# A nanobody against a regulator from Anaerobiospirillum thomasii

Our target was a predicted transcriptional regulator from Anaerobiospirillum thomasii, possibly just one domain of it. The site was mostly helical and lay in the latter half of the chain, mixing hydrophobic and charged side chains.

The target sequence: MDGRLFQRVRQSLGLTAAELAEKLSVSKVYISMIETNKRPVSELQELKIKALLRDAVVNGDDELFRLVFTIRDEHETSKSTLNF

The starting nanobody: QVQLVESGGGSVQAGGSLRLSCAASGSTSSIIGRGWFRQAPGKEREGVAALNTKSGSTYYADSVKGRFTVSLDNAKNTVYLQMNSLKPEDTALYYCAALVPNTSPLSRNGLIFYWGQGTQVTVSA

Co-folded model of the target and the binder:
């Protein structure tokens, strides 16, 4: 998972960077560094955000459902087919 | 485990229609989404249509909106893709997919896609 996909998942969850930082027990600066590709997404943080994504999709979150199924608008260029 | 079997592919002239079917078997009660992907030669696989089985909501790629309809027959565990007003650019290998939450502690992924074998759709000009 790259930082752009990490940010898309956070935004689709409706979370600010500060809110996600709290949920992941990390700093807001660390979230910013991941999302700007200045640091890689750690294996631990990837597992944590994937669990949040799974729980949201299981609960019927339609925006995350579309992301997981890669149903794209014409302006979207995401190429990941997707193990979440 | 979920097994998916597609059928209904074939060749048609532009403007024609086809209906794809995808029967699911195995642990089908755990499925939270059903959908269709396609892959044309030299291109990446793309999502075409999806159905959220919890909400009943449907979603379509912009390229197929108004022409394609996804539906589910729960009694048969079968999802359909009705494809109308077909164009040559719809030519692809079509895959059905099922989305299942992962409960295994051994997996890195919280969600699992199961895939069918694919069915060919060819649209002649």
């Amino acid at each position: 998972m790259d930082g752009r996909l990490f940010q898309r998942v956070r935004q689709s969850l409706g979370l600010t960077a500060a809110e996600l930082a709290e949920k992941l027990s990390v700093s807001k600066v660390y979230i910013s560094m991941i999302e700007t590709n200045k640091r890689p997404v750690s294996e631990l943080q990837e597992l944590k955000i994937k669990a949040l994504l799974r729980d949201a999709v299981v609960n019927g979150d339609d925006e995350l459902f579309r992301l997981v199924f890669t149903i794209r608008d014409e302006h979207e260029t995401s190429k990941s087919t997707l193990n979440f | 485990q979920v097994q998916l079997v597609e059928s209904g592919g074939g060749s048609v002239q532009a403007g024609g229609s086809l209906r794809l079917s995808c029967a699911a078997s195995g642990s089908t009660s755990s499925i939270i989404g059903r959908g269709w992907f396609r892959q044309a030669p030299g291109k990446e696989r793309e999502g075409v249509a999806a159905l959220n089985t919890k909400s009943g909501s449907t979603y379509y790629a912009d390229s197929v909106k108004g022409r394609f309809t996804v539906s589910l027959d729960n009694a048969k565990n079968t999802v359909y893709l009705q494809m109308n007003s077909l164009k040559p650019e719809d030519t692809a290998l079509y895959y059905c997919a099922a989305l299942v939450p992962n409960t295994s502690p051994l997996s890195r992924n919280g969600l699992i896609f199961y895939w069918g074998q694919g069915t060919q759709v060819t649209v002649s000009a």

All structures and effects on binding were computed, not measured, and may be mistaken. Numbering runs sequentially along each chain, without an antibody scheme. Each step edited the template, meaning the best design so far. Edited residues are always the binder's, and the partners they touch are the target's.

## The loops around the target's phenylalanines

We began with G33R/L51I. G33, in CDR1, grazed target F65 and F69, while L51, in CDR2, grazed F65. Carrying these edits, the binder was predicted to interact far more weakly than the template. No reliable pose emerged, perhaps because arginine needed room that glycine had not.

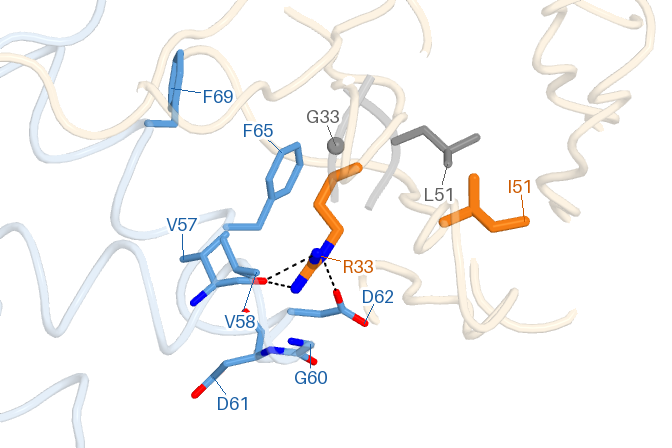
G33R/L51I near target F65 and F69, with old side chains gray, new ones orange and target residues blue. These views use one predicted model apiece and draw its polar contacts as dashes; the description keeps to bonds found in a majority of the models.

Next came L99V/N109Y, both in CDR3. L99 rested against target V68 and F69; N109 hydrogen-bonded to K50 and touched N83 and F84. The prediction was a large regression, with no dependable placement. Valine's shorter reach or the loss of asparagine's polar amide could have been responsible.

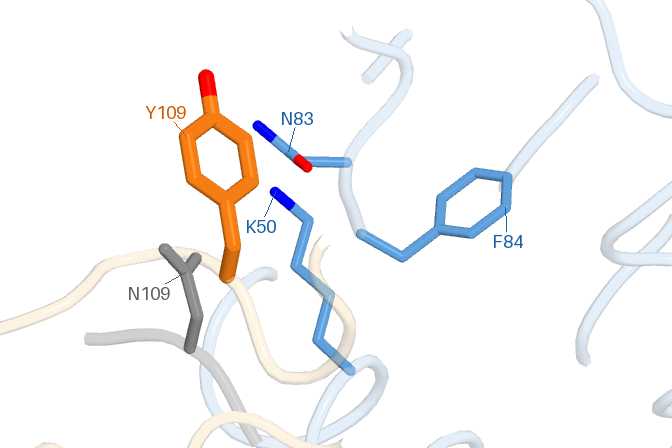
N109Y beside target K50, N83 and F84.

G33A/N109R revisited the glycine near target F65 and the asparagine bonded to K50. Assessed for binding, this variant was predicted to hold far less strongly than the template. Its pose was uncertain. Arginine may have been repelled by K50, though the added methyl at 33 was also suspect.

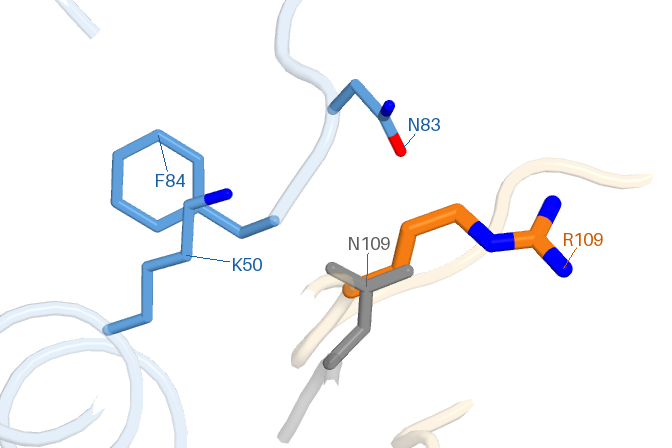
N109R beside target K50, N83 and F84.

In S57R/L99F, the CDR2 serine had only brushed target D62, and the leucine lay on V68 and F69. Once edited, the binder was expected to bind much more loosely. Without a credible pose, we could only guess that a larger side chain crowded the interface.

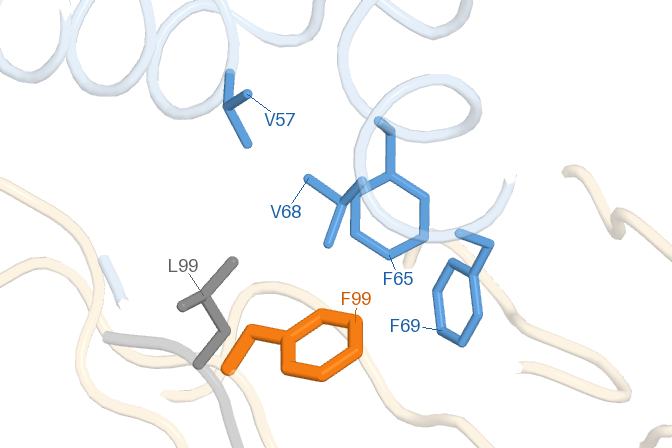
L99F among target V57, F65, V68 and F69.

## CDR3 and its neighbours along the target helix

P101W/G110Y replaced a proline touching target V58 and a glycine sharing a backbone hydrogen bond with F84. With these in place, predicted engagement was worse than the template's. Tryptophan reached L53, R54 and V57, but tyrosine found no lasting partner. The pose shifted, and binder N109 lost its bond to K50, suggesting the rings fitted only by displacing the binder.

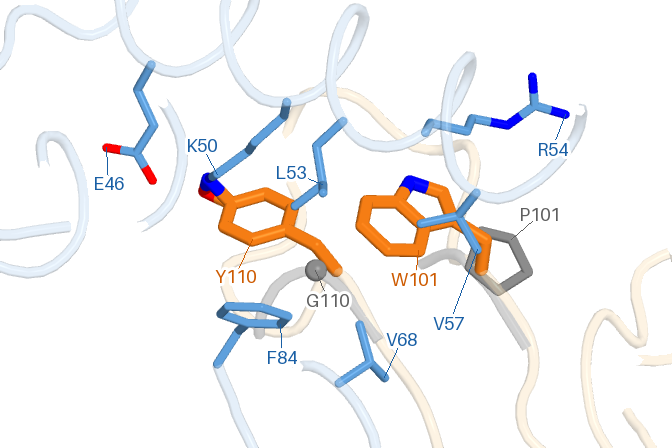
P101W/G110Y near target L53, R54, V57 and F84, with the old binder laid onto the new pose.

L99I/P101N changed the leucine on target V68 and F69 and the proline on V58. Under these edits, computed binding was far worse, and no pose was trustworthy. Isoleucine branches closer to the backbone, and asparagine lacks proline's rigidity; either might have unsettled CDR3.

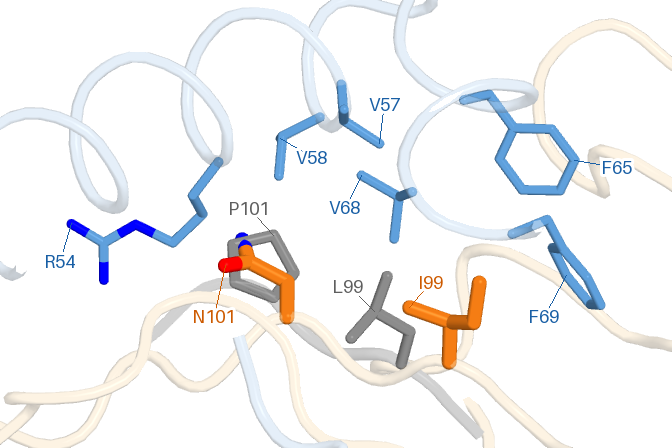
L99I/P101N near target V58, V68 and F69.

G35F/G110A filled out two glycines: G35, in CDR1, just reached target F69, and G110 made the backbone bond to F84. Carrying them, the binder formed a stronger predicted interaction and became the template. F35 lay against F65 and F69, while A110 kept the bond and met K50 and R54. Binder L99 and F113 left F69, and N109 lost its bond to K50. Filling vacant space probably outweighed those losses, although we could not divide the credit.

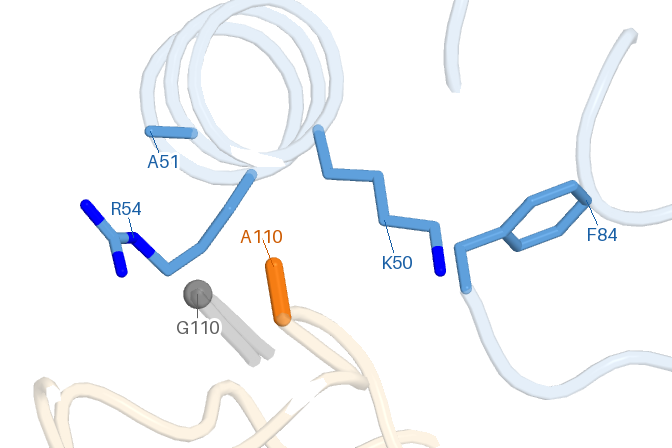
G110A beside target K50, R54 and F84.

On that template we tried G33V/T103Q. G33 still skimmed target F65, and T103, in CDR3, now touched target R54. The computed verdict was a steep regression, without a reliable pose. Position 33 may have needed glycine's small size or backbone freedom, though T103Q clouded the attribution.

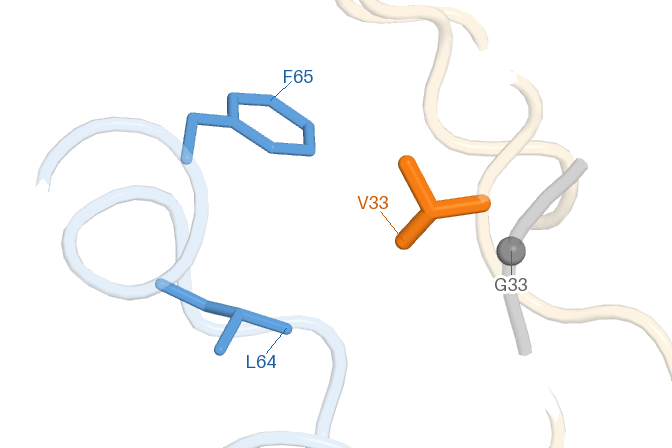
G33V near target L64 and F65.

## The charged rim and the residues beside it

S57K/N102E altered a serine now hydrogen-bonded to target D62 and a CDR3 asparagine whose backbone bonded to target R54. This variant was predicted to bind less strongly than the template. Lysine formed a salt bridge with D62, and glutamate kept the backbone bond, but binder K54, T103 and W115 lost contacts. The salt bridge apparently did not repay those losses.

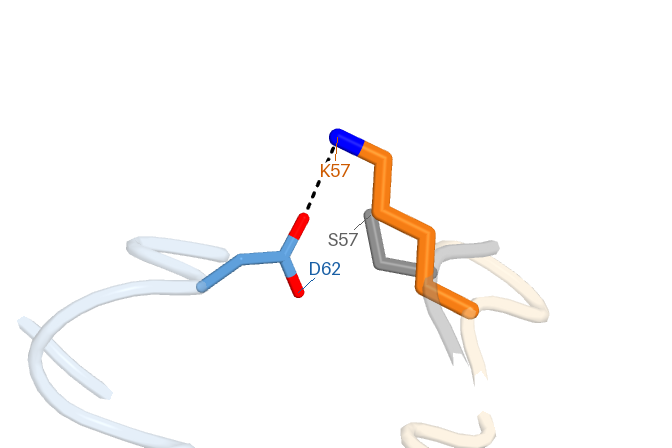
S57K beside target D62.

I32A/L111S shortened two side chains. I32, in CDR1, covered target V57 and V58; L111, in CDR3, touched L53 and R54 and bonded to F84 through its backbone. Once these were introduced, predicted binding was much looser. No convincing pose remained, plausibly because too much hydrophobic surface had gone.

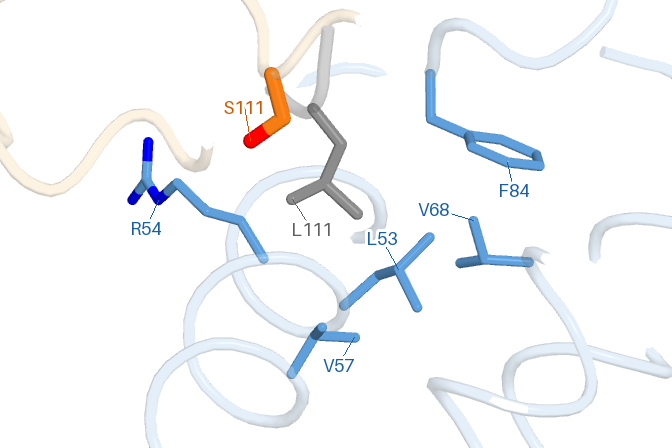
L111S near target L53, R54 and F84, with the variant laid onto the earlier pose.

P101E/T103E put acids where proline touched target R54 and V58 and threonine touched R54. With both in place, the target was predicted to be engaged far worse, and the binder could not be placed reliably. Opposite charges might have attracted, but covering nonpolar surface with carboxylates is costly.

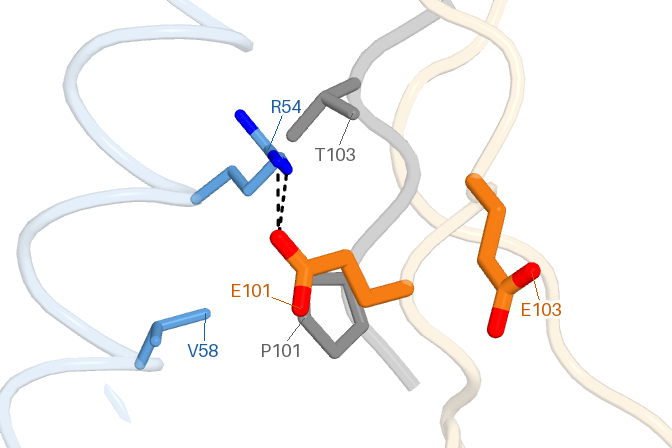
P101E/T103E beside target R54 and V58.

G33S/R108K changed the glycine near target F65 and a CDR3 arginine with a salt bridge to E43 and a backbone bond to K50. Under this pair, modelled binding was far worse, leaving no dependable pose. Lysine preserved the charge, so I suspected the lost glycine or arginine's particular hydrogen-bonding geometry.

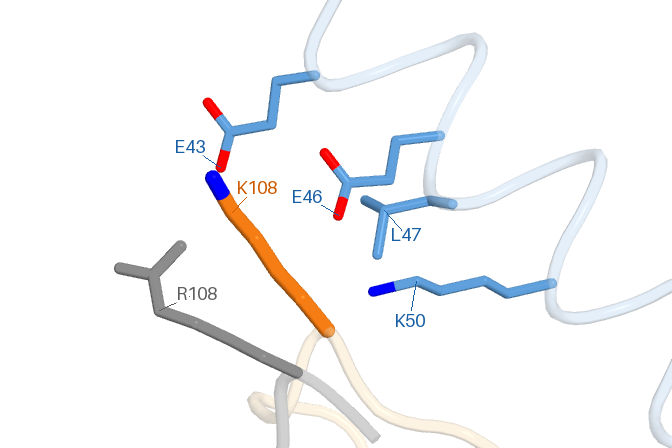
R108K near target E43 and K50.

For N52Q/N109Y, N52 in CDR2 had hydrogen-bonded to target D62 and touched F65, while N109 touched N83. Carrying these edits, the binder had a weaker predicted interaction than the template. Glutamine kept F65 but bonded to the G60 backbone instead of D62, and binder K54 lost G60. Tyrosine touched N83 and F84. The longer amide may have overshot a useful partner.

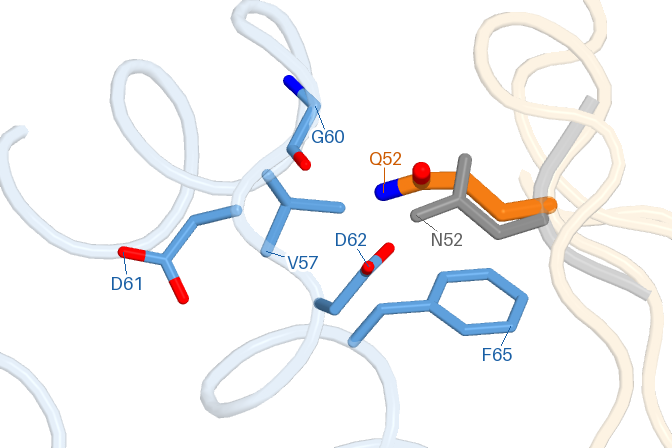
N52Q near target G60, D62 and F65.

G33A/N109Y again replaced the asparagine on target N83, this time along with the glycine skimming F65. The prediction was a large regression. Alanine met F65 and tyrosine met F84, but binder K54, Y59 and T103 lost contacts with G60, F69 and R54, respectively. N109Y was shared with the preceding step, so G33A appeared costlier than N52Q, perhaps by nudging the loops apart.

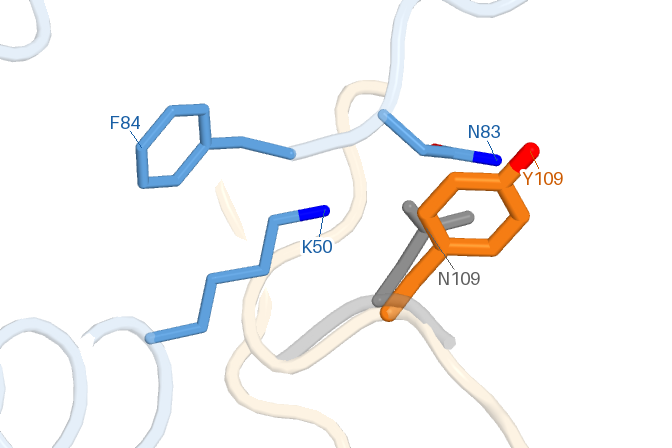
N109Y near target K50, N83 and F84.

## The surface around target R54, V58 and V68

K54L/F113T changed a CDR2 lysine touching target G60 and a CDR3 phenylalanine against V68 and L82. The variant was predicted to bind far less strongly than the template. Leucine reached V58, but threonine only brushed target R54. The pose shifted, and binder residues 101 to 103 lost their hold on that arginine. Removing the ring may have removed a support for CDR3.

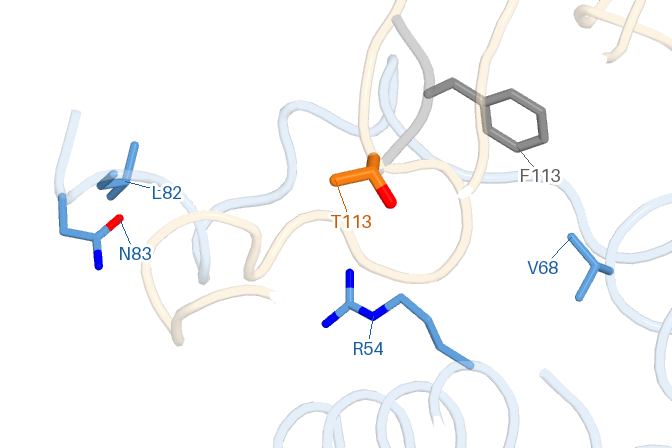
F113T near target R54, V68 and L82.

K54R/L111F replaced that same lysine by target G60, and the leucine on L53 and R54. Once edited, the binder was predicted to bind more tightly, and this became the template. The new arginine kept G60 and hydrogen-bonded to the V58 backbone. F111 spanned target L53, R54, V57, V68 and F84. Binder framework residues also reached E76 and T77, although Y59 lost D62 and F69. Fuller hydrophobic packing and the new bond could both have helped.

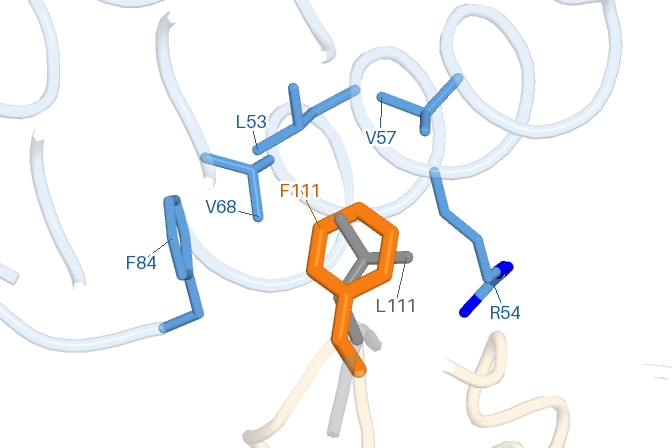
L111F among target L53, R54, V57, V68 and F84.

R34M/T103Y changed a CDR1 arginine with no persistent target contact and a threonine that now only grazed target R54. With these in place, predicted engagement was better than the template's, and we kept both. Tyrosine lay against R54, while methionine still had no steady partner. Binder W115 gained R72, and F113 lost V68. Aromatic rings pair well with arginine, a plausible explanation, though an indirect effect of methionine remained possible.

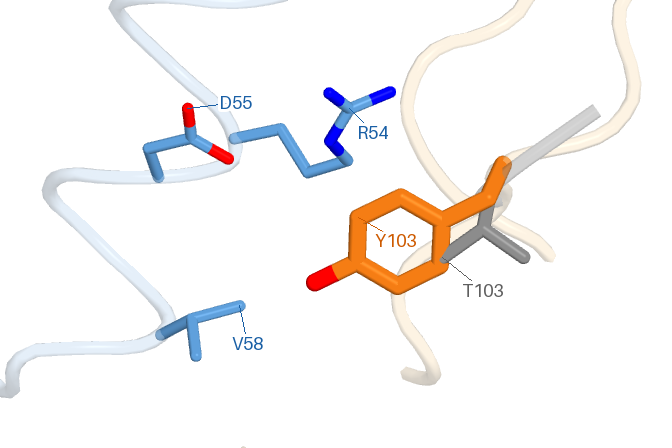
T103Y near target R54, D55 and V58.

## The interface as a whole

The best design carried G35F/G110A, K54R/L111F and R34M/T103Y. It had a confidently modelled interface and far better predicted binding than the start.

Its sequence: QVQLVESGGGSVQAGGSLRLSCAASGSTSSIIGMFWFRQAPGKEREGVAALNTRSGSTYYADSVKGRFTVSLDNAKNTVYLQMNSLKPEDTALYYCAALVPNYSPLSRNAFIFYWGQGTQVTVSA

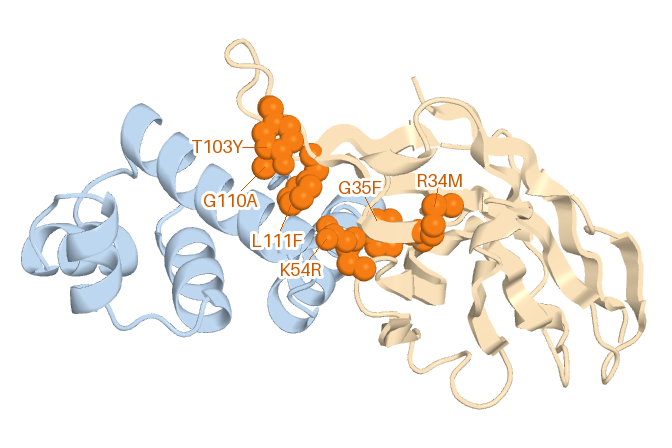
The final complex, with the target pale blue, the binder pale orange and side chains that differ from the start as orange spheres.

So what did this target want? The predictions favored a well-filled hydrophobic centre: binder F35 on target F65 and F69, F111 between L53, V57, V68 and F84, and Y103 against target R54. They favored retaining binder I32, L99, P101 and F113, with a small alanine at 110 preserving the backbone bond to F84.

Around that centre, the favored design used short polar side chains at binder 52, 55 and 57 to bond with target D62. Binder arginines at 45 and 108 paired with E76 and E43, and one at 54 reached the V58 backbone.

Since every edit came in a pair, the warnings are inferences. The predictions argued against replacing binder G33, L99 or P101, placing acids across 101 to 103, putting tyrosine at 109 or 110, or shrinking the hydrophobic side chains at 32, 111 and 113. They favored added bulk only where it fitted without dislodging the surrounding contacts.